A binder for this site on the LexA repressor DNA-binding domain-containing protein from Enterococcus has to cover exposed nonpolar side chains while accommodating the amides, charges and backbone groups between them. Burying nonpolar surface is generally favorable, but a polar group that loses its water needs a new partner.

Target sequence: MSKINNQRLETVLLYIDKFIKEHDYPPTIRQISKNTGIPSTSTVSAYLWQLKAMNLLKIEPGAFRTIRMTESGRDRVKELKCS

Starting nanobody (VHH): QVQLVESGGGLVQPGGSLRLSCAASGFSFSSYWNFAMGWFRQAPGQGLEAVAAININIGITYYADSVKGRFTISRDNSKNTLYLQMNSLRAEDTAVYYCAAFGGRRSSTDSAVSYWGQGTLVTVSS

The predicted pose of the binder on its target:
């Protein structure tokens, strides 16, 4: 399927983890788009939905600015860095 | 291998209803440590939009604000099938609807995987 791929999901998750660790607040959708090379904010939103549905992130309804890593999300980041 | 096959799309008048199905084969839900399925849609000339999702492990459902109260996601584990019940359809719901499954494998060091269907067209028009 050409519109979403696994590499992009992992890239978004890793970027969010790095950004929060560096800044103590989450990145915006526009920052994610710019810094992961995903030109469409709608595609970034779709990735965030997938990560939320996998319980790797918590995002309050209607507010992507509230992104937080879950414990499962932090564990996944560790796994990705070891692979 | 893993396959997702959507069905149930078609032409419907505004205010009508459709039920989409997504038959999944080639995997077992117990093989994944964290697994979710969902529906995404793309209207002509538009970006991909999340519609609804369900985490298979914990059963929590998620809906886009634009469909909340009108659409219901559900699943039948005995048939390995995901459903989207779409009620009170509007012209803006016209899109190709994709079923997706995404999660990490329990017995593998592989990255998270996403599987996507080919899509089913829903047209809401008078």
């Amino acid at each position: 399927m050409s519109k979403i791929n696994n590499q992009r999901l992992e890239t978004v998750l890793l970027y969010i983890d790095k950004f929060i660790k560096e800044h103590d607040y989450p990145p915006t959708i526009r920052q994610i788009s710019k810094n992961t090379g995903i030109p469409s904010t709608s595609t970034v939103s779709a990735y965030l939905w997938q990560l939320k549905a996998m319980n790797l992130l918590k995002i309050e309804p209607g507010a992507f600015r509230t992104i937080r890593m879950t414990e499962s999300g932090r564990d996944r980041v560790k796994e990705l860095k070891c692979s | 291998q893993v396959q997702l096959v959507e069905s149930g799309g078609g032409l419907v008048q505004p205010g009508g209803s459709l039920r989409l199905s997504c038959a999944a084969s080639g995997f077992s839900f117990s093989s994944y440590w964290n697994f979710a399925m969902g529906w995404f849609r793309q209207a002509p000339g538009q970006g991909l939009e999340a519609v609804a999702a369900i985490n298979i492990n914990i059963g929590i459902t998620y809906y886009a604000d634009s469909v909340k109260g009108r659409f219901t996601i559900s699943r039948d584990n005995s048939k390995n099938t995901l459903y989207l019940q779409m009620n009170s359809l509007r012209a803006e719901d016209t899109a190709v609807y994709y079923c997706a499954a995404f999660g990490g494998r329990r017995s593998s060091t592989d990255s998270a995987v996403s599987y996507w269907g080919q899509g089913t067209l829903v047209t809401v028009s008078s």

The nanobody met this largely helical surface with its framework and its binding loops, CDR1 to CDR3. Numbering is sequential along each chain, and residues belong to the binder unless assigned to the target. All structures and binding outcomes were computed, not measured.

## Round 1: W33R and S114N

W33 in CDR1 had no stable target contact, while S114 in CDR3 hydrogen-bonded to target N6 and Q50. The predicted effect of W33R with S114N, judged against the starting design, was an improvement in binding, and the variant became the current lead. R33 also lacked a stable contact, N114 bonded only to target Q50, and A36 lost contact with target M54. These changes did not explain the gain.

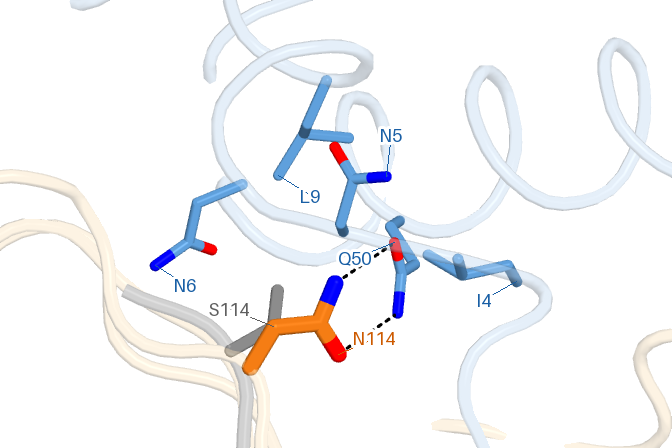
S114N is shown near target N6 and Q50, with the old side chain gray, the new one orange and target residues blue. These views use one predicted model apiece and draw its polar contacts as dashes; the text follows the consensus of the predictions, so the two can differ.

## Round 2: S111D and N114D

S111D and N114D replaced a serine that grazed target E10 and R76 and the asparagine bonded to target Q50. Predicted binding worsened sharply relative to the current lead, and no reliable pose emerged. Repulsion from target E10 or burial of a charge beside target Q50 could have been responsible.

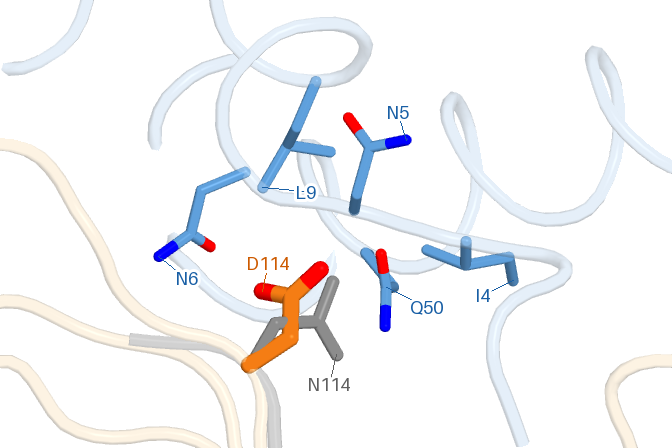
N114D is overlaid on the earlier design's pose, near target N6, L9 and Q50.

## Round 3: N55L

N55 in CDR2 hydrogen-bonded to the backbone of target A53. With N55L, the complex was predicted to form far less readily, and the binder could not be placed with confidence. Leucine is similar in size to asparagine, but its side chain cannot hydrogen-bond, so it probably left the target backbone without a partner.

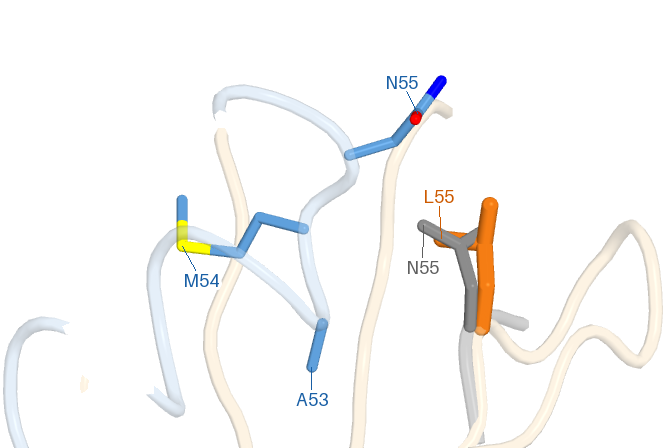
N55L is overlaid on the earlier design's pose, beside target A53, M54 and N55.

## Round 4: F102P and G104D

In CDR3, F102 packed against target Q50, A53 and M54, and G104 lightly touched target M54. The computed effect of F102P with G104D was a large reduction in binding. No dependable pose was obtained. Proline removes the aromatic ring and constrains the loop, while aspartate brings charge toward a nonpolar side chain, so either may have hurt.

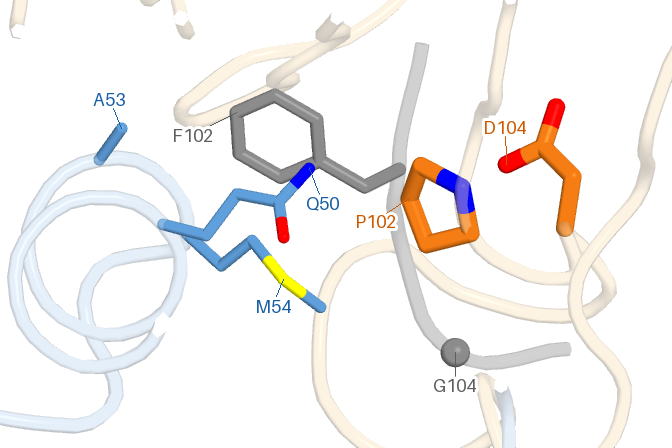
F102P and G104D are shown with target Q50, A53 and M54.

## Round 5: I58H

I58H altered a CDR2 residue that rested against target N55. Predicted binding worsened. H58 held no stable contact, and binder A53 lost its packing against target W49, suggesting that the flat, more polar imidazole seated the loop less well than isoleucine.

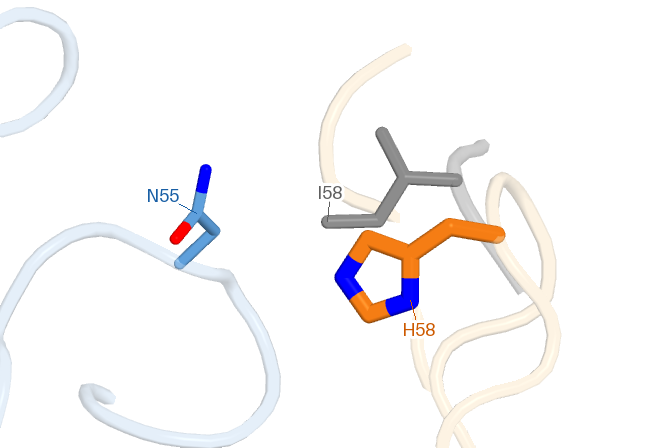
I58H is shown with target N55.

## Round 6: A53S and I58H

Binder A53 and I58 lay against target W49 and N55, respectively. With A53S and I58H together, the complex was expected to form far less readily, and its geometry was uncertain. The loss exceeded that from I58H alone, suggesting an added cost from placing a hydroxyl against the target's tryptophan.

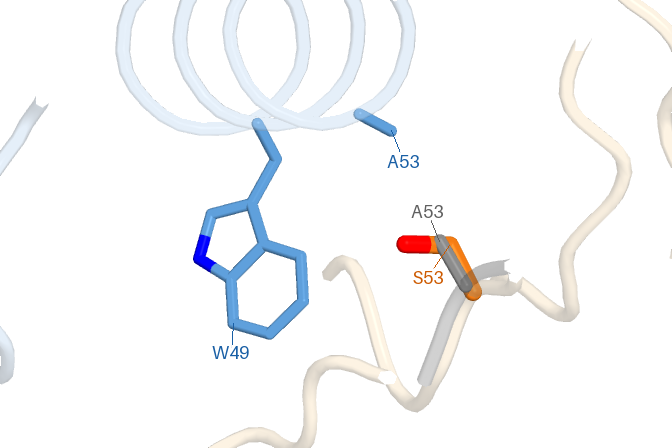
A53S is shown with target W49 and A53.

## Round 7: Y62F and V113A

Y62 in CDR2 packed against target W49, K52 and A53 and hydrogen-bonded to the target K52 backbone, while V113 in CDR3 grazed target N6. The modelled effect of Y62F with V113A was a reduction in binding.

F62 kept the packing without the hydrogen bond, and A113 still grazed target N6. Elsewhere, N114 switched from target Q50 to the target I4 backbone, W116 reached target K3, and N34 and F40 lost their packing against target M54 and A46, respectively. The missing hydroxyl was a plausible cause, although V113A could have contributed.

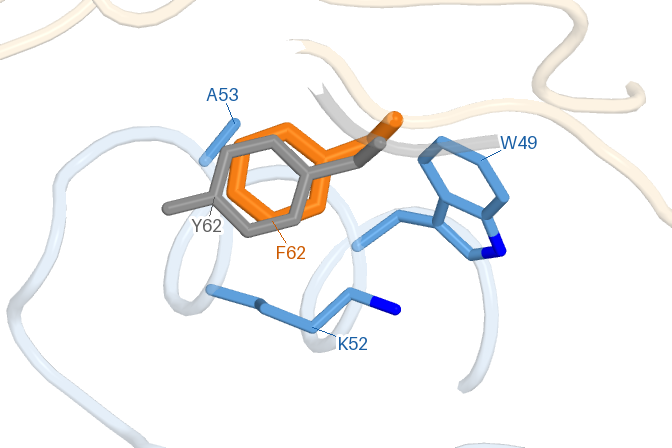
Y62F is shown with target W49, K52 and A53.

## Round 8: A53L

A53L enlarged the small CDR2 side chain that sat against target W49. Binding worsened in the prediction. L53 touched target A53 as well as W49, and binder A36 regained target M54, so lost contacts did not account for the result. Leucine may have been too bulky to fit comfortably.

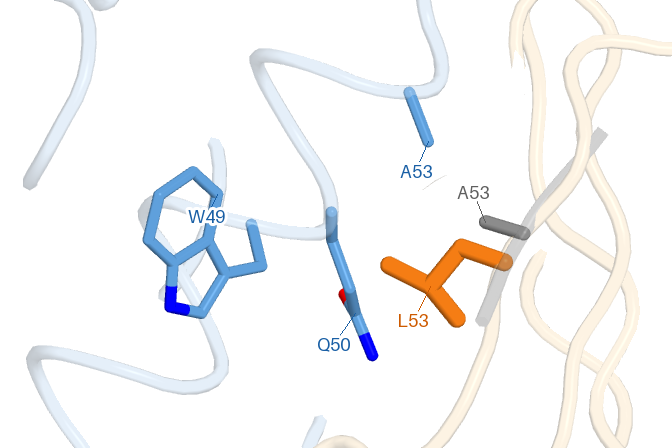
A53L is shown with target W49, Q50 and A53.

## Round 9: N34V and G104Y

N34 in CDR1 packed against target M54 and L56, and G104 skimmed target M54. After N34V and G104Y, the complex was predicted to form far less readily, with no trustworthy pose. Loss of the amide or crowding of the shared patch might have been responsible, but the mutations were not tested separately.

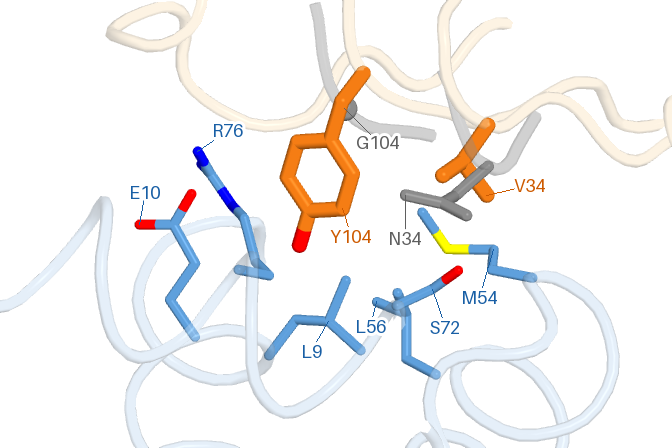
G104Y and N34V are shown with target M54, L56, S72 and R76.

## Round 10: S111P and V113I

S111 made marginal contact with target E10 and R76, as did V113 with target N6. The predicted effect of S111P with V113I on binding was roughly neutral, and the current lead was retained. P111 had no stable contact, I113 remained marginal, and R105 gained a salt bridge to target E10. This stretch of CDR3 appeared to tolerate some uncharged replacements.

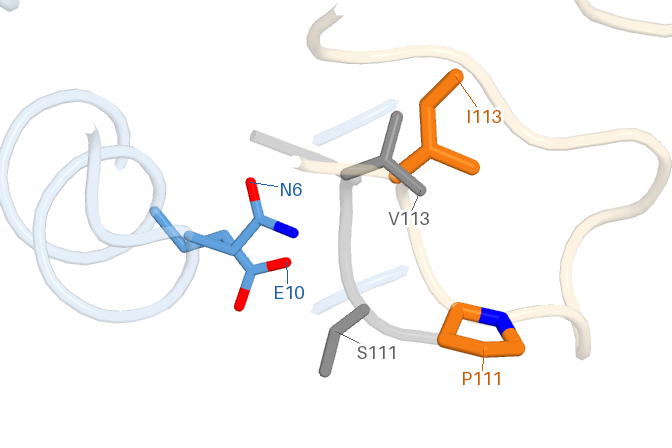
S111P and V113I are shown with target N6 and E10.

## Round 11: N55I

N55I exchanged the amide bonded to the target A53 backbone for a branched hydrocarbon. Computed binding worsened greatly, and no reliable arrangement of the complex was found. The agreement with N55L pointed to the missing hydrogen bond more than to a particular side-chain shape.

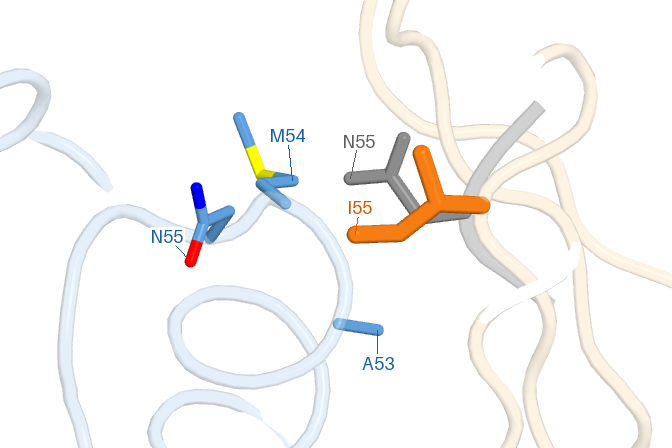
N55I is overlaid on the earlier design's pose, beside target A53, M54 and N55.

## Round 12: M37E

M37 in CDR1 had no persistent contact with the target. With M37E, the complex was predicted to form more readily, and the mutation entered the current lead. E37 made no persistent contact either, so the interface offered no explanation. An indirect effect on loop conformation was possible.

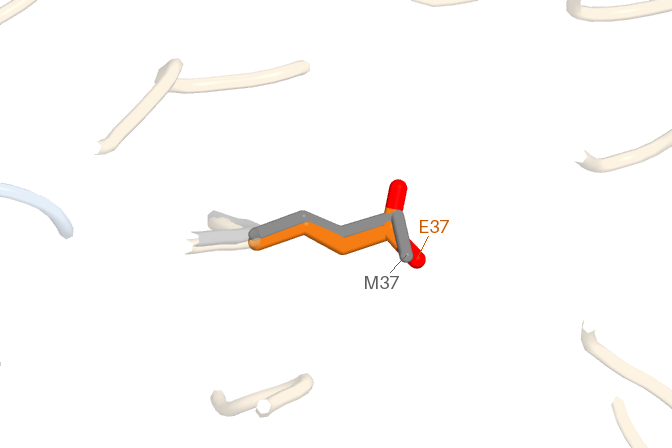
M37E is shown with no target residue close enough to be drawn.

## Round 13: F102Y and G104E

F102 covered target Q50, A53 and M54, while G104 only brushed target M54. The predicted effect of F102Y with G104E, judged against the new lead, was a large reduction in binding.

Y102 kept target Q50 and M54 but exchanged target A53 for L9. E104 packed against target M54 and R76 and formed a salt bridge with the arginine, but also lay near target E79. That repulsion, or the cost of burying the tyrosine hydroxyl, may have outweighed the salt bridge.

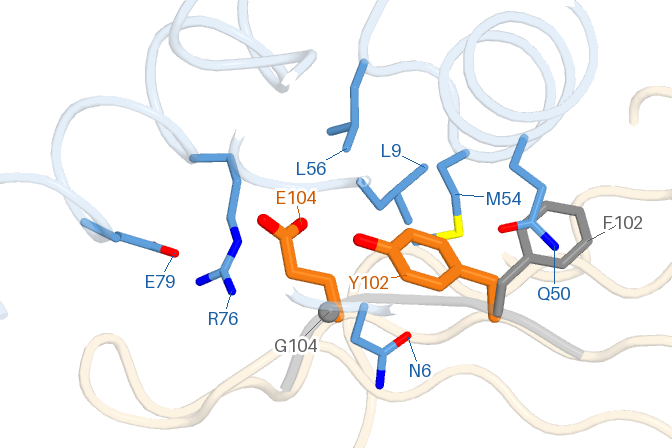
F102Y and G104E are shown with target L9, Q50, M54, R76 and E79.

## Round 14: N55L

N55L, now in the presence of M37E, again replaced the side chain bonded to the target A53 backbone. Modelled binding worsened severely, and the binder's placement was uncertain. The need for this hydrogen bond apparently persisted in the new background.

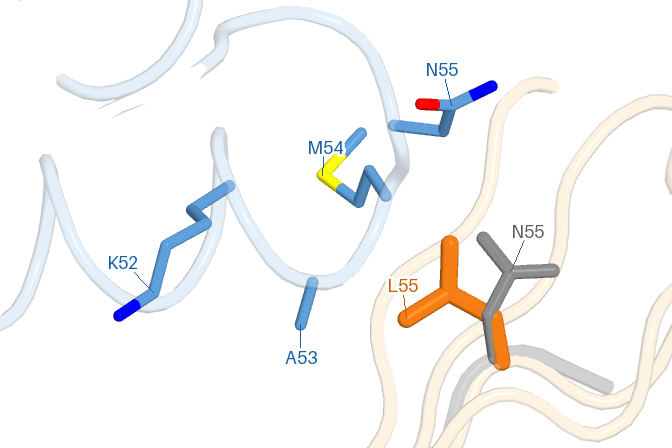
N55L is overlaid on the earlier design's pose, beside target K52, A53, M54 and N55.

## Round 15: F102M

The ring of F102 lay across target Q50, A53 and M54. With F102M alone, the complex was expected to form less readily. M102 touched target I4 and Q50 but left target A53 and M54. F40 shifted from target A46 to I4, N114 moved its hydrogen bond from target Q50 to the I4 backbone, and W116 gained target K3. A flexible chain probably covered this patch less well than a rigid, nonpolar ring.

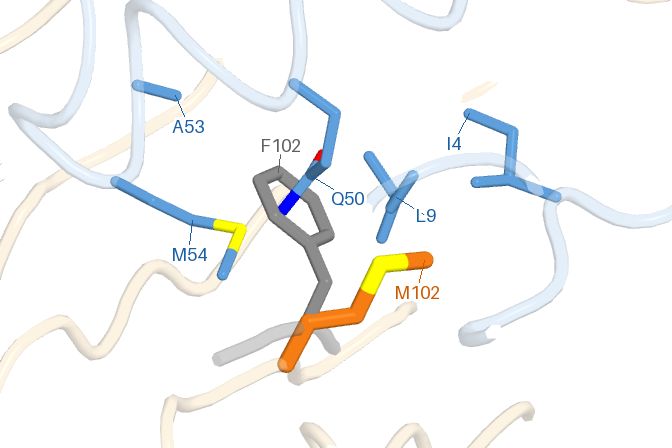
F102M is shown with target I4, L9, Q50, A53 and M54.

## Round 16: G104F and D110E

In CDR3, G104 scarcely reached target M54, and D110 had no stable contact. The computed effect of G104F with D110E was an improvement in binding, and both mutations were carried forward.

F104 packed against target M54, L56 and R76, and the E110 backbone hydrogen-bonded to target R76. Framework L48 gained a backbone hydrogen bond to target S42 and packing against target A46, while N114 reached target L9. The ring may have buried nonpolar surface that glycine left open, although neither mutation was isolated. The similar G104Y had fared differently, perhaps because of its hydroxyl or the accompanying N34V.

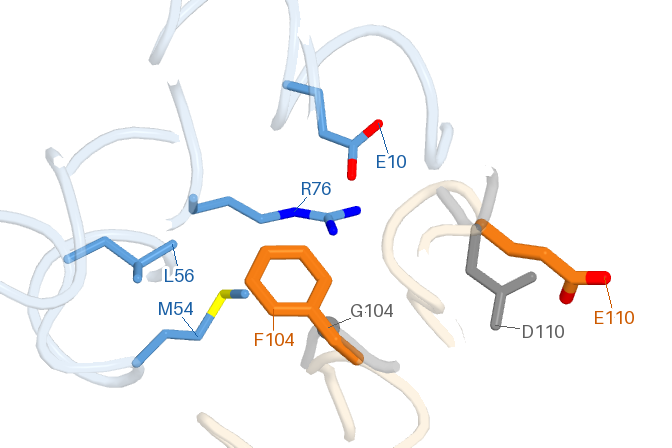
G104F and D110E are shown with target E10, M54, L56 and R76.

## Round 17: N34F and S111D

In the current lead, N34 packed against target M54 and L56 and hydrogen-bonded to the target M54 backbone, while S111 bonded to target E10. With N34F and S111D, predicted binding worsened. F34 spread over target M54, L56, S72 and R76 without the backbone bond, D111 had no stable contact, and L48 lost its bond to target S42. Broader packing apparently did not repay the lost hydrogen bonds, and target E10 may have repelled the aspartate.

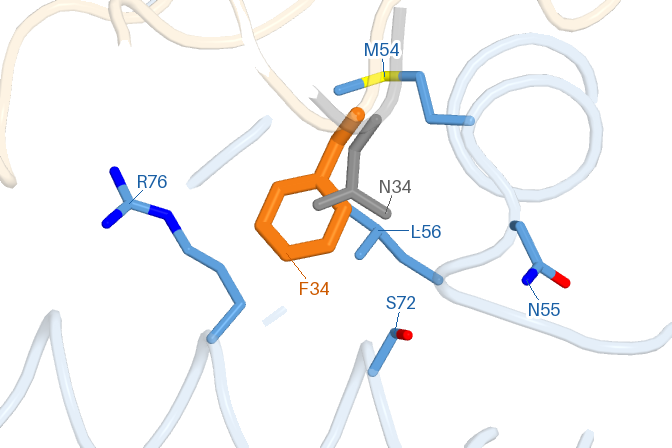
N34F is shown with target M54, L56, S72 and R76.

## The best design

The round 16 variant, carrying W33R, M37E, G104F, D110E and S114N, ranked best overall. It was predicted to bind far better than the starting design, and its interface was modelled with moderate confidence. In this complex, R33 formed a salt bridge with target E79 while lying near the like-charged target R76.

Final sequence: QVQLVESGGGLVQPGGSLRLSCAASGFSFSSYRNFAEGWFRQAPGQGLEAVAAININIGITYYADSVKGRFTISRDNSKNTLYLQMNSLRAEDTAVYYCAAFGFRRSSTESAVNYWGQGTLVTVSS

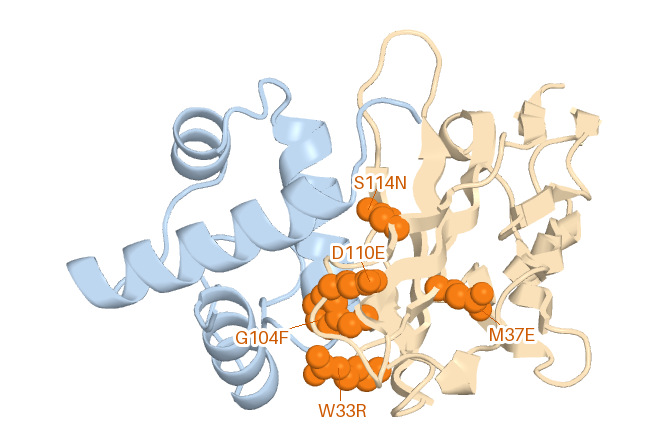
The whole final complex is shown with the target pale blue, the binder pale orange and side chains that differ from the start as orange spheres.

## What the predictions favor

The predictions favored nonpolar cover over target W49, A53, M54 and L56. Phenylalanine suited binder position 102, with a small alanine at 53 and isoleucine at 58 beside target N55. Paired mutations gave less direct support for tyrosine at 62 and for phenylalanine at 104 with glutamate at 110. Framework F40, L48, A50, Y98 and W116 supplied further packing but were never varied.

Around this cover, the predictions favored neutral hydrogen-bonding side chains. The clearest case was binder N55 against the target backbone, while the evidence for N34, S111 and N114 came from paired changes. Glutamate at binder position 37 was also preferred, for no reason evident from the contacts.

The predictions argued against aliphatic replacements for binder N55, extra bulk at 53, histidine at 58 and loss of the ring at 102. Variants with acidic residues at 104, 111 or 114, or hydrophobic ones at 34, also ranked lower, always with a second mutation present. Added contacts alone did not ensure better predicted binding, and the best design extended its nonpolar packing while keeping its asparagines bonded to the target backbone.